Engineer: This site on a Spirochaetota cell division protein asks a binder to satisfy the backbone of an exposed strand while accommodating both greasy and charged side chains.

The target is: MHTKNDNSINSFIGNSTYFSGDIETDGPIRIDGKFKGRIISSGMVYLGRKSLSECKIFARDVIIGGTIKGDIYSENSLKVLKSAEIIGNIYSSTIQMDDGVIFDGECRILSKEEMKSLIDKRKIERI

The starting minibinder is: VSSREDQKADLPRNGRVAIVVPRLGKDGRIYYVARRLDGTILFESYDANEALRRARRILEEEARQ

The predicted pose of the binder on its target:
């Protein structure tokens, strides 16, 4: 059996950092601090347990462990961990939520093909 | 930060989107309503992941038609 490890991190915003702006990266990014703006990644976006974000996220895969206000677009999958709070809409082809998640918004489920088209359209509206 | 009023206008139509929304029931329990973009209710469930998986399955079945 062969196991793949996809959790390498190219970018990191630490728990004592407040960042305001737009980040575009070709790989995974982890946010443990405060973020405001936009995140565009061709890979995984991970919001850590203590993170606080007011942003839009466009990614292939997203894991939410912290608090976010804004809309989240993941082409492939979105997983919402027990500690998360989300105010906003979630767009993805596969969405999973742990018990106890605080969520105020709508999950909008589209095929992977439709998600790719939607992400390409909406990410360029504010470059 | 984006306005919520703007987000529906360019979503795909005709069953290419399924919406799952939490609701607070009269009994104080959270349940999940699955619906189409036009508001047609597909089903309801007390289990978030069951609702999300079932809604996706409906989309997949409809895409094969």
């Amino acid at each position: 059996m062969h196991t793949k490890n996809d959790n390498s991190i190219n970018s990191f915003i630490g728990n004592s950092t407040y960042f305001s702006g737009d980040i575009e990266t070709d790989g995974p990014i982890r946010i443990d601090g405060k973020f405001k703006g936009r995140i565009i990644s061709s890979g995984m976006v991970y919001l850590g347990r203590k993170s606080l974000s007011e942003c839009k996220i466009f990614a292939r895969d997203v894991i939410i462990g912290g608090t976010i206000k804004g809309d989240i677009y993941s082409e492939n999958s979105l997983k919402v961990l027990k500690s998360a709070e989300i105010i906003g809409n979630i767009y993805s082809s596969t969405i999973q939520m742990d018990d106890g998640v605080i969520f105020d918004g709508e999950c909008r489920i589209l095929s992977k093909e439709e998600m790719k088209s939607l992400i390409d359209k909406r990410k360029i509206e504010r470059i | 930060v984006s306005s919520r009023e703007d987000q529906k206008a360019d979503l795909p139509r005709n069953g290419r989107v399924a919406i799952v929304v939490p609701r607070l029931g009269k009994d104080g329990r959270i349940y999940y309503v699955a619906r189409r973009l036009d508001g047609t209710i597909l089903f309801e469930s007390y289990d978030a992941n069951e609702a999300l998986r079932r809604a996706r399955r409906i989309l997949e079945e409809e895409a094969r038609q």

How do they meet?

Analyst: All structures and outcomes here come from computation, not experiment. Binder A18 and V20 form backbone hydrogen bonds with target I109 and C107, pairing two strands. Binder L52 rests against target I95 and C107, while binder D10, R16 and R35 form salt bridges with target R122, E114 and E106, respectively.

Engineer: Each design builds on the best design so far. What do the binder swaps R4L and L52A do?

Analyst: They are predicted to diminish binding sharply. R4, in the first helix, has no steady contact, but alanine at 52, in the second, removes most of the side chain covering target I95 and C107. No reliable complex emerges. Lost packing is a plausible cause, though the swaps are not separated.

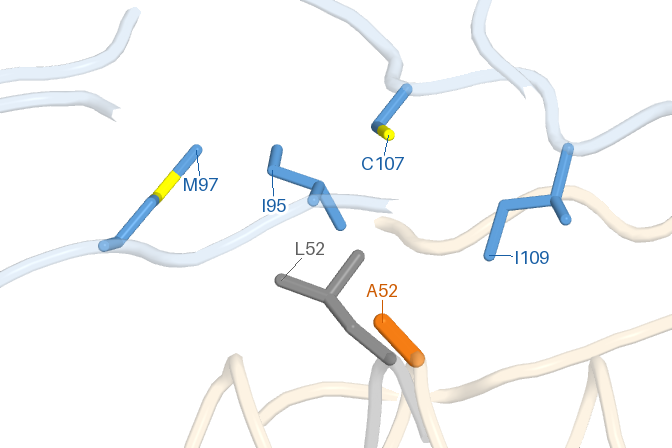
Binder L52A is shown with target I95, M97, C107 and I109, with the old side chain gray, the new one orange and target residues blue. Throughout, dashed lines are the polar contacts of just the one model drawn; only those that persist from model to model count as bonds in the text.

Engineer: What about L11Y with A18Q?

Analyst: That comes out far behind in the prediction. Loop residue L11 originally lies against target Y91 and L118, and A18 pairs with target I109. Both replacements are larger and may crowd the interface, but the binder's placement is too uncertain to tell.

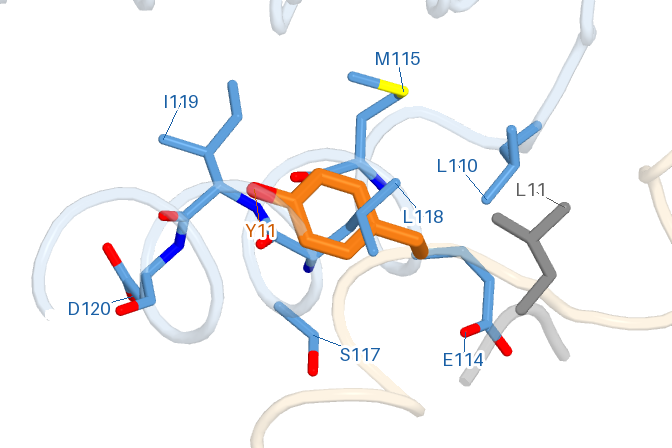
L11Y is overlaid on the earlier pose near target L110, E114 and L118.

Engineer: And R4Y, Q7L, K8V and L52V?

Analyst: This is expected to be a much weaker binder, with no dependable docking. In the starting helix, R4 is free, Q7 makes a backbone hydrogen bond to target R122, and K8 grazes target R108. All three become greasier, while valine at 52 may fall short of target I95 and C107.

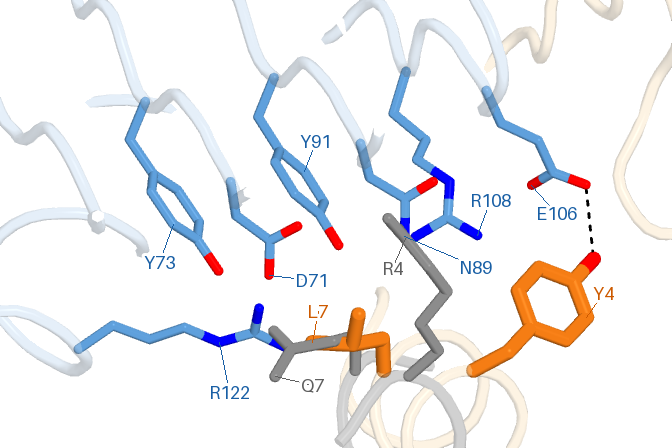
Q7L and R4Y appear with target Y91, E106, R108 and R122.

Engineer: How do Q7W and V20K fare?

Analyst: They are predicted to be very harmful. The old residues make backbone bonds to target R122 and C107, and the new contacts cannot be assigned. Lysine at 20 may put a charge in nonpolar surroundings, where shedding water is costly.

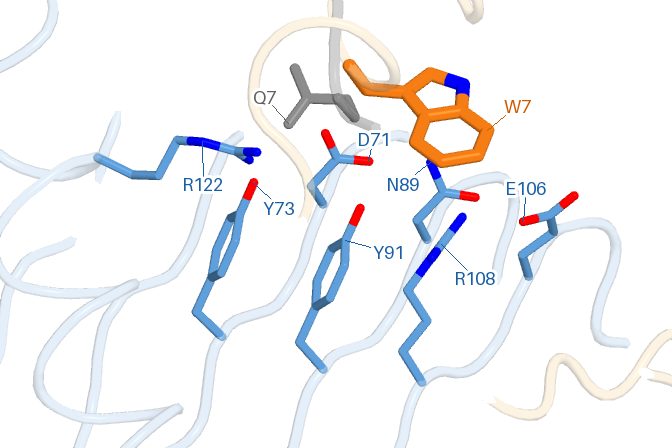
Q7W is shown with target Y91, R108 and R122.

Engineer: What follows from K8R and R16G?

Analyst: The pair is predicted to diminish binding greatly, leaving no clear bound arrangement. Position 8 stays positive near target R108, while glycine removes the side chain that bridges to target E114 and may also loosen the binder's loop.

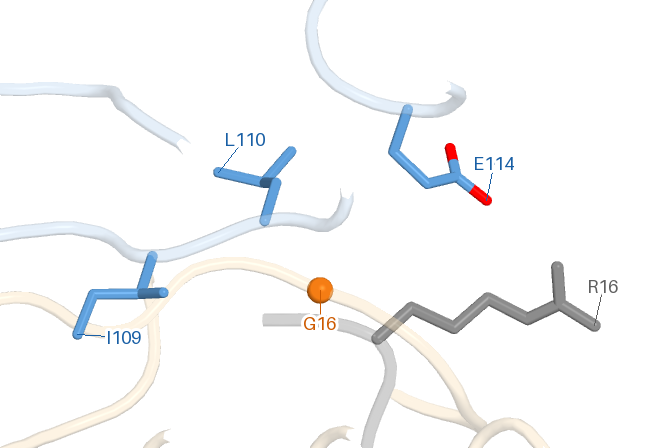
R16G is overlaid on the earlier pose beside target I109, L110 and E114.

Engineer: Suppose the swaps are V1Y, V20I, P22I and N49D.

Analyst: That design comes out far behind in the prediction, without a trustworthy placement. V1 has no lasting partner, but V20 pairs with target C107, P22 touches target F103, and N49 bonds to the backbone of target M97. Aspartate lacks asparagine's hydrogen bond donor, and replacing proline frees the backbone; either could matter.

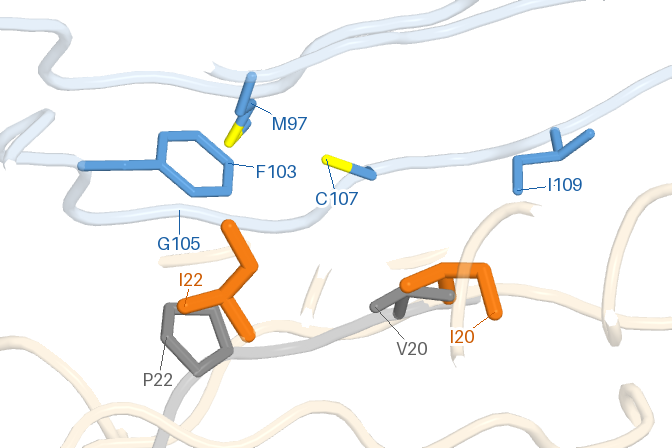
V20I and P22I are overlaid on the earlier pose near target F103, C107 and I109.

Engineer: And V1L, R16F, A18V and I19L?

Analyst: The result is expected to be a far weaker binder, and its docking is unresolved. Phenylalanine cannot keep the salt bridge to target E114. The swaps at 18 and 19 also reshape the strand beside target I109 and E106, so blame cannot be assigned. The starting design remains the best so far.

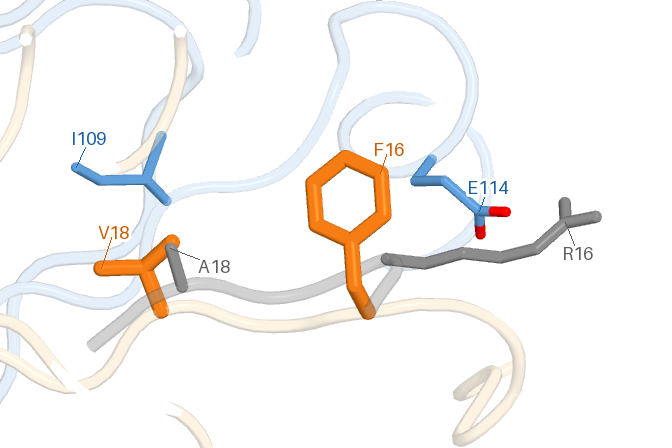
R16F and A18V are overlaid on the earlier pose with target I109 and E114.

Engineer: What do Y32W and L52F do?

Analyst: They are predicted to boost binding, and both carry forward. On the binder's second strand, Y32 has no steady contact, whereas W32 reaches target M97 and F103. F52 keeps leucine's contacts with target I95 and C107 and adds M97 and I109. Binder I19 also gains target R108, and binder N49 gains target Q96. The larger rings probably cover the hydrophobic patch more fully, though neither earns the credit alone.

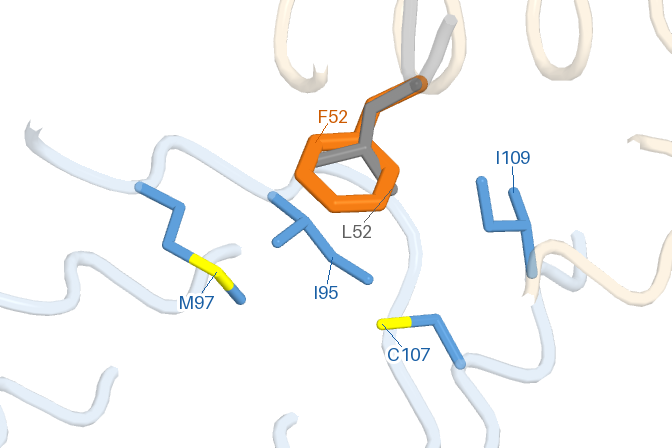
L52F is shown among target I95, M97, C107 and I109.

Engineer: How about Q7A and K8D?

Analyst: They are predicted to be harmless but no help, and are not kept. A7 retains the backbone bond to target R122. D8 replaces a like-charge encounter with a salt bridge to target R108. Binder V20 gains packing with target I109 while binder I19 loses target E106, so the changes may offset each other.

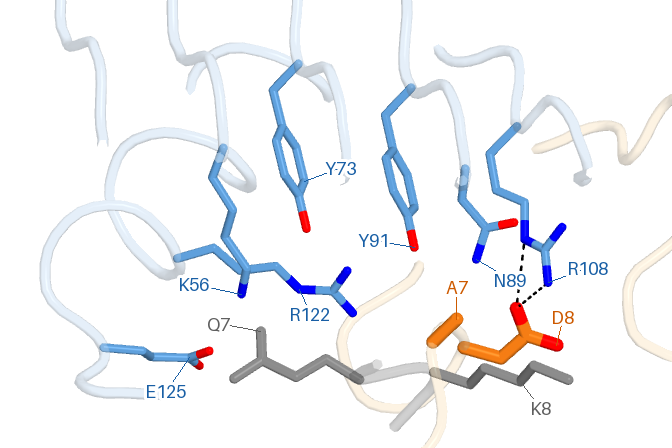
Q7A and K8D appear with target Y91, R108 and R122.

Engineer: And R16M with F52N?

Analyst: That is predicted to be very harmful. M16 only brushes target E114 and its neighbors, losing the salt bridge. N52 still meets target I95 and I109 but gives up M97 and C107. A small polar amide probably suits this greasy patch poorly.

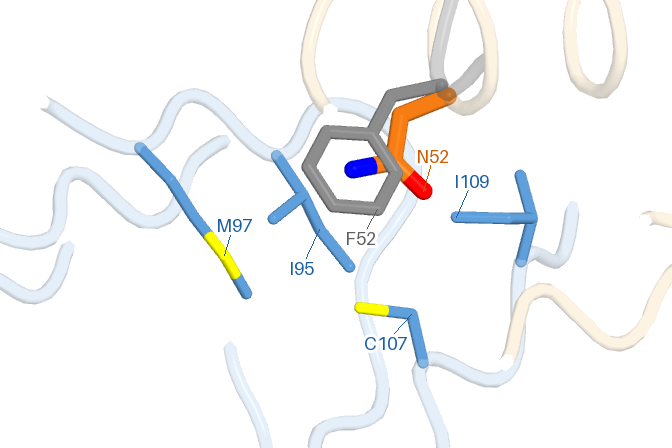
F52N is shown with target I95, M97, C107 and I109.

Engineer: What happens with F52L and A55H?

Analyst: The design comes out far behind in the prediction, with no credible complex. Leucine gives up the ring that spans the patch, yet the starting design docks with leucine. That casts suspicion on histidine at 55, which may not fit where alanine just reaches target I109.

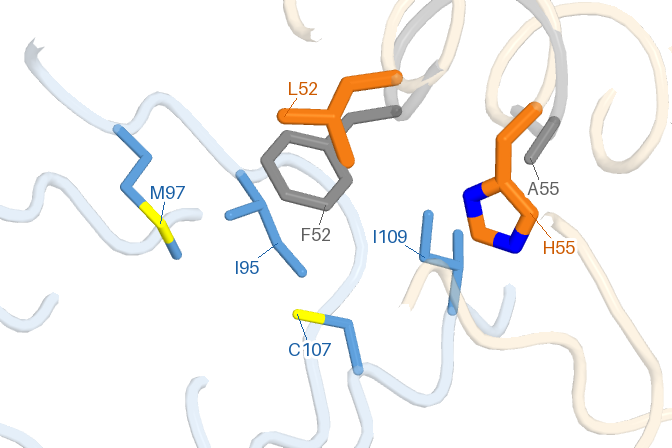
F52L and A55H are overlaid on the earlier pose near target I95, M97, C107 and I109.

Engineer: What about S3G, R4I, P22Q and L59V?

Analyst: They come out about level in the prediction and are not adopted. Positions 3 and 4 still lack steady contacts. Q22 only skims target F103, where proline packs, while V59 on the second helix touches target L110 and S111 as well as I109. Binder K8 gains a salt bridge to target E106, and binder N49 loses its packing with target Q96.

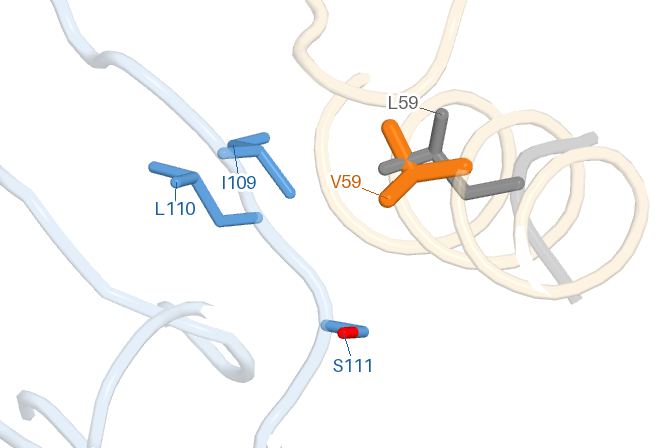
L59V appears beside target I109, L110 and S111.

Engineer: And D6E, K8D, R16K and I19V?

Analyst: This is expected to be a stronger binder and becomes the best design so far. E6 avoids the closeness of D6 to target D71, and D8 bridges to target R108. K16 preserves the bridge to target E114, while V19 keeps target R108 but leaves E106. Binder D10 gains a bridge to target K121, although binder W32 loses target M97 and binder R35 nears the positive target R108. Better charge matching may explain the gain, but K8D brings no net benefit alongside Q7A, so the credit stays with the group.

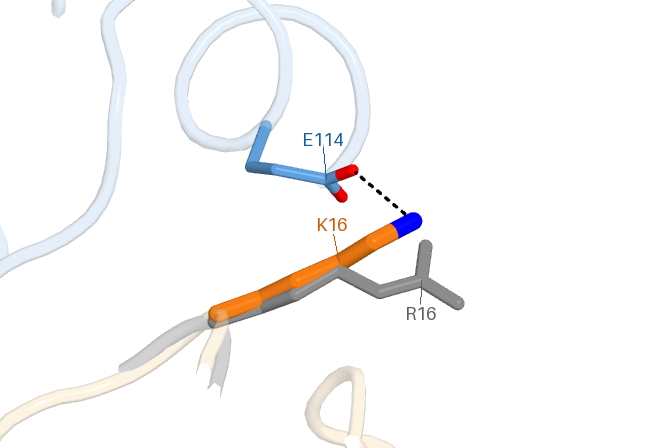
R16K is shown with target E114.

Engineer: How do V20K and F52W fare?

Analyst: They are predicted to diminish binding severely, and no settled pose remains. V20 pairs with target C107 and lies against I109, a poor setting for a charge. Tryptophan may also be too bulky for the space F52 fills.

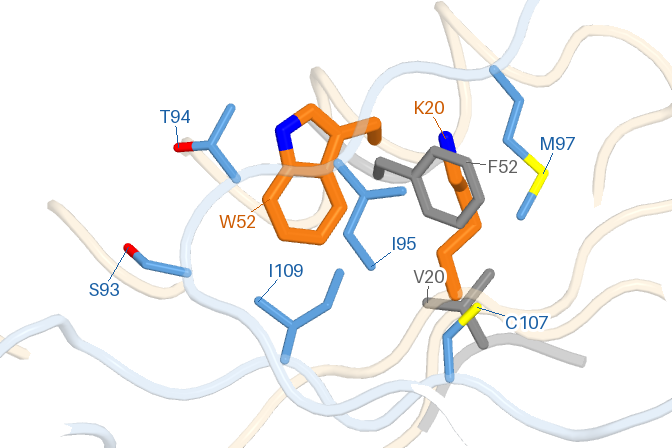
F52W and V20K are overlaid on the earlier pose with target I95, M97, C107 and I109.

Engineer: What about R4E and P22L?

Analyst: They are predicted to be strongly harmful. In the best design so far, R4 bridges to target E106 and P22 rests on target F103. Neither replacement holds a contact, and binder D10 loses its bridge to target K121. Since an earlier design tolerates R4I with P22Q, repulsion from the new glutamate or leucine's particular shape may be responsible.

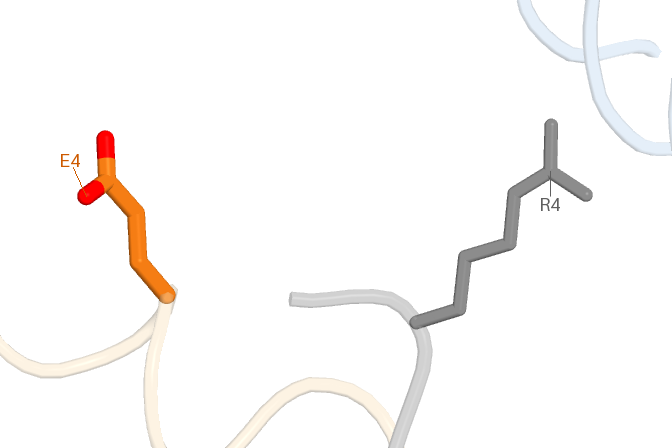
R4E is shown with the old binder overlaid on the new pose and no target residue close enough to draw.

Engineer: And V20I, W32R, R35Q and L59Y?

Analyst: These come out far behind in the prediction. I20 keeps valine's contacts, R32 still meets target F103, and Y59 trades target I109 for a hydrogen bond to S111. However, Q35 loses the bridge to target E106, and binder K16 loses its bridge to target E114. Binder P22 and F52 also slip off target F103 and I109, respectively. Those losses probably outweigh the new bond.

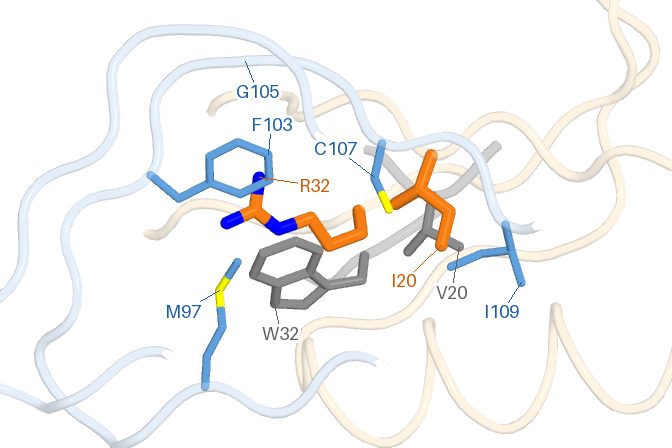
V20I and W32R appear with target M97, F103, C107 and I109.

Engineer: What do D8Y, V21L, R35N and F52W give?

Analyst: The result is expected to be a much weaker binder, with no reliable placement. It removes the charges that pair with target R108 and E106, enlarges V21 beside target E106, and may overfill the space at 52. Their separate effects are unknown.

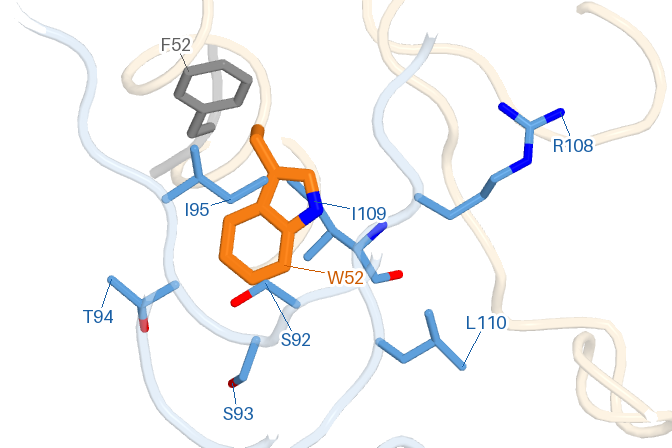
F52W is overlaid on the earlier pose near target S93, I95 and I109.

Engineer: Which design is best overall?

Analyst: The one carrying D6E, K8D, R16K, I19V, Y32W and L52F. It comes out ahead of the start in the prediction, with a confidently modelled interface.

Its sequence is: VSSREEQDADLPRNGKVAVVVPRLGKDGRIYWVARRLDGTILFESYDANEAFRRARRILEEEARQ

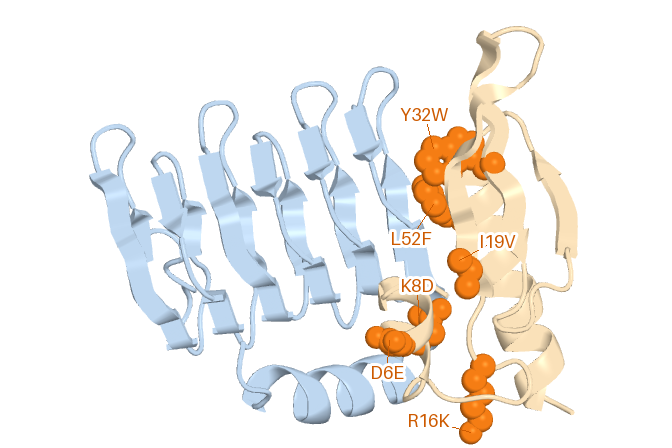
The final complex shows the target in pale blue and the binder in pale orange, with side chains that differ from the start as orange spheres.

Engineer: What does this target want from a binder?

Analyst: The predictions favor a paired strand with hydrophobic cover beside it. Small A18 and nonpolar V20 pair with target I109 and C107. Phenylalanine at 52 spans target I95, M97, C107 and I109, while W32 and P22 cover target F103 and an aliphatic residue at 59 meets target I109 and L110.

Around that core, they favor complementary charges: positive at binder 16 for target E114, positive at 4 and 35 for target E106, and negative at 8 and 10 for target R108, K121 and R122.

Because the swaps come in groups, the cautions are inferences. The predictions favor avoiding small, polar or oversized residues at 52, lysine at 20, added bulk at 18 or 55, and loss of the positive charge at 16 or 35.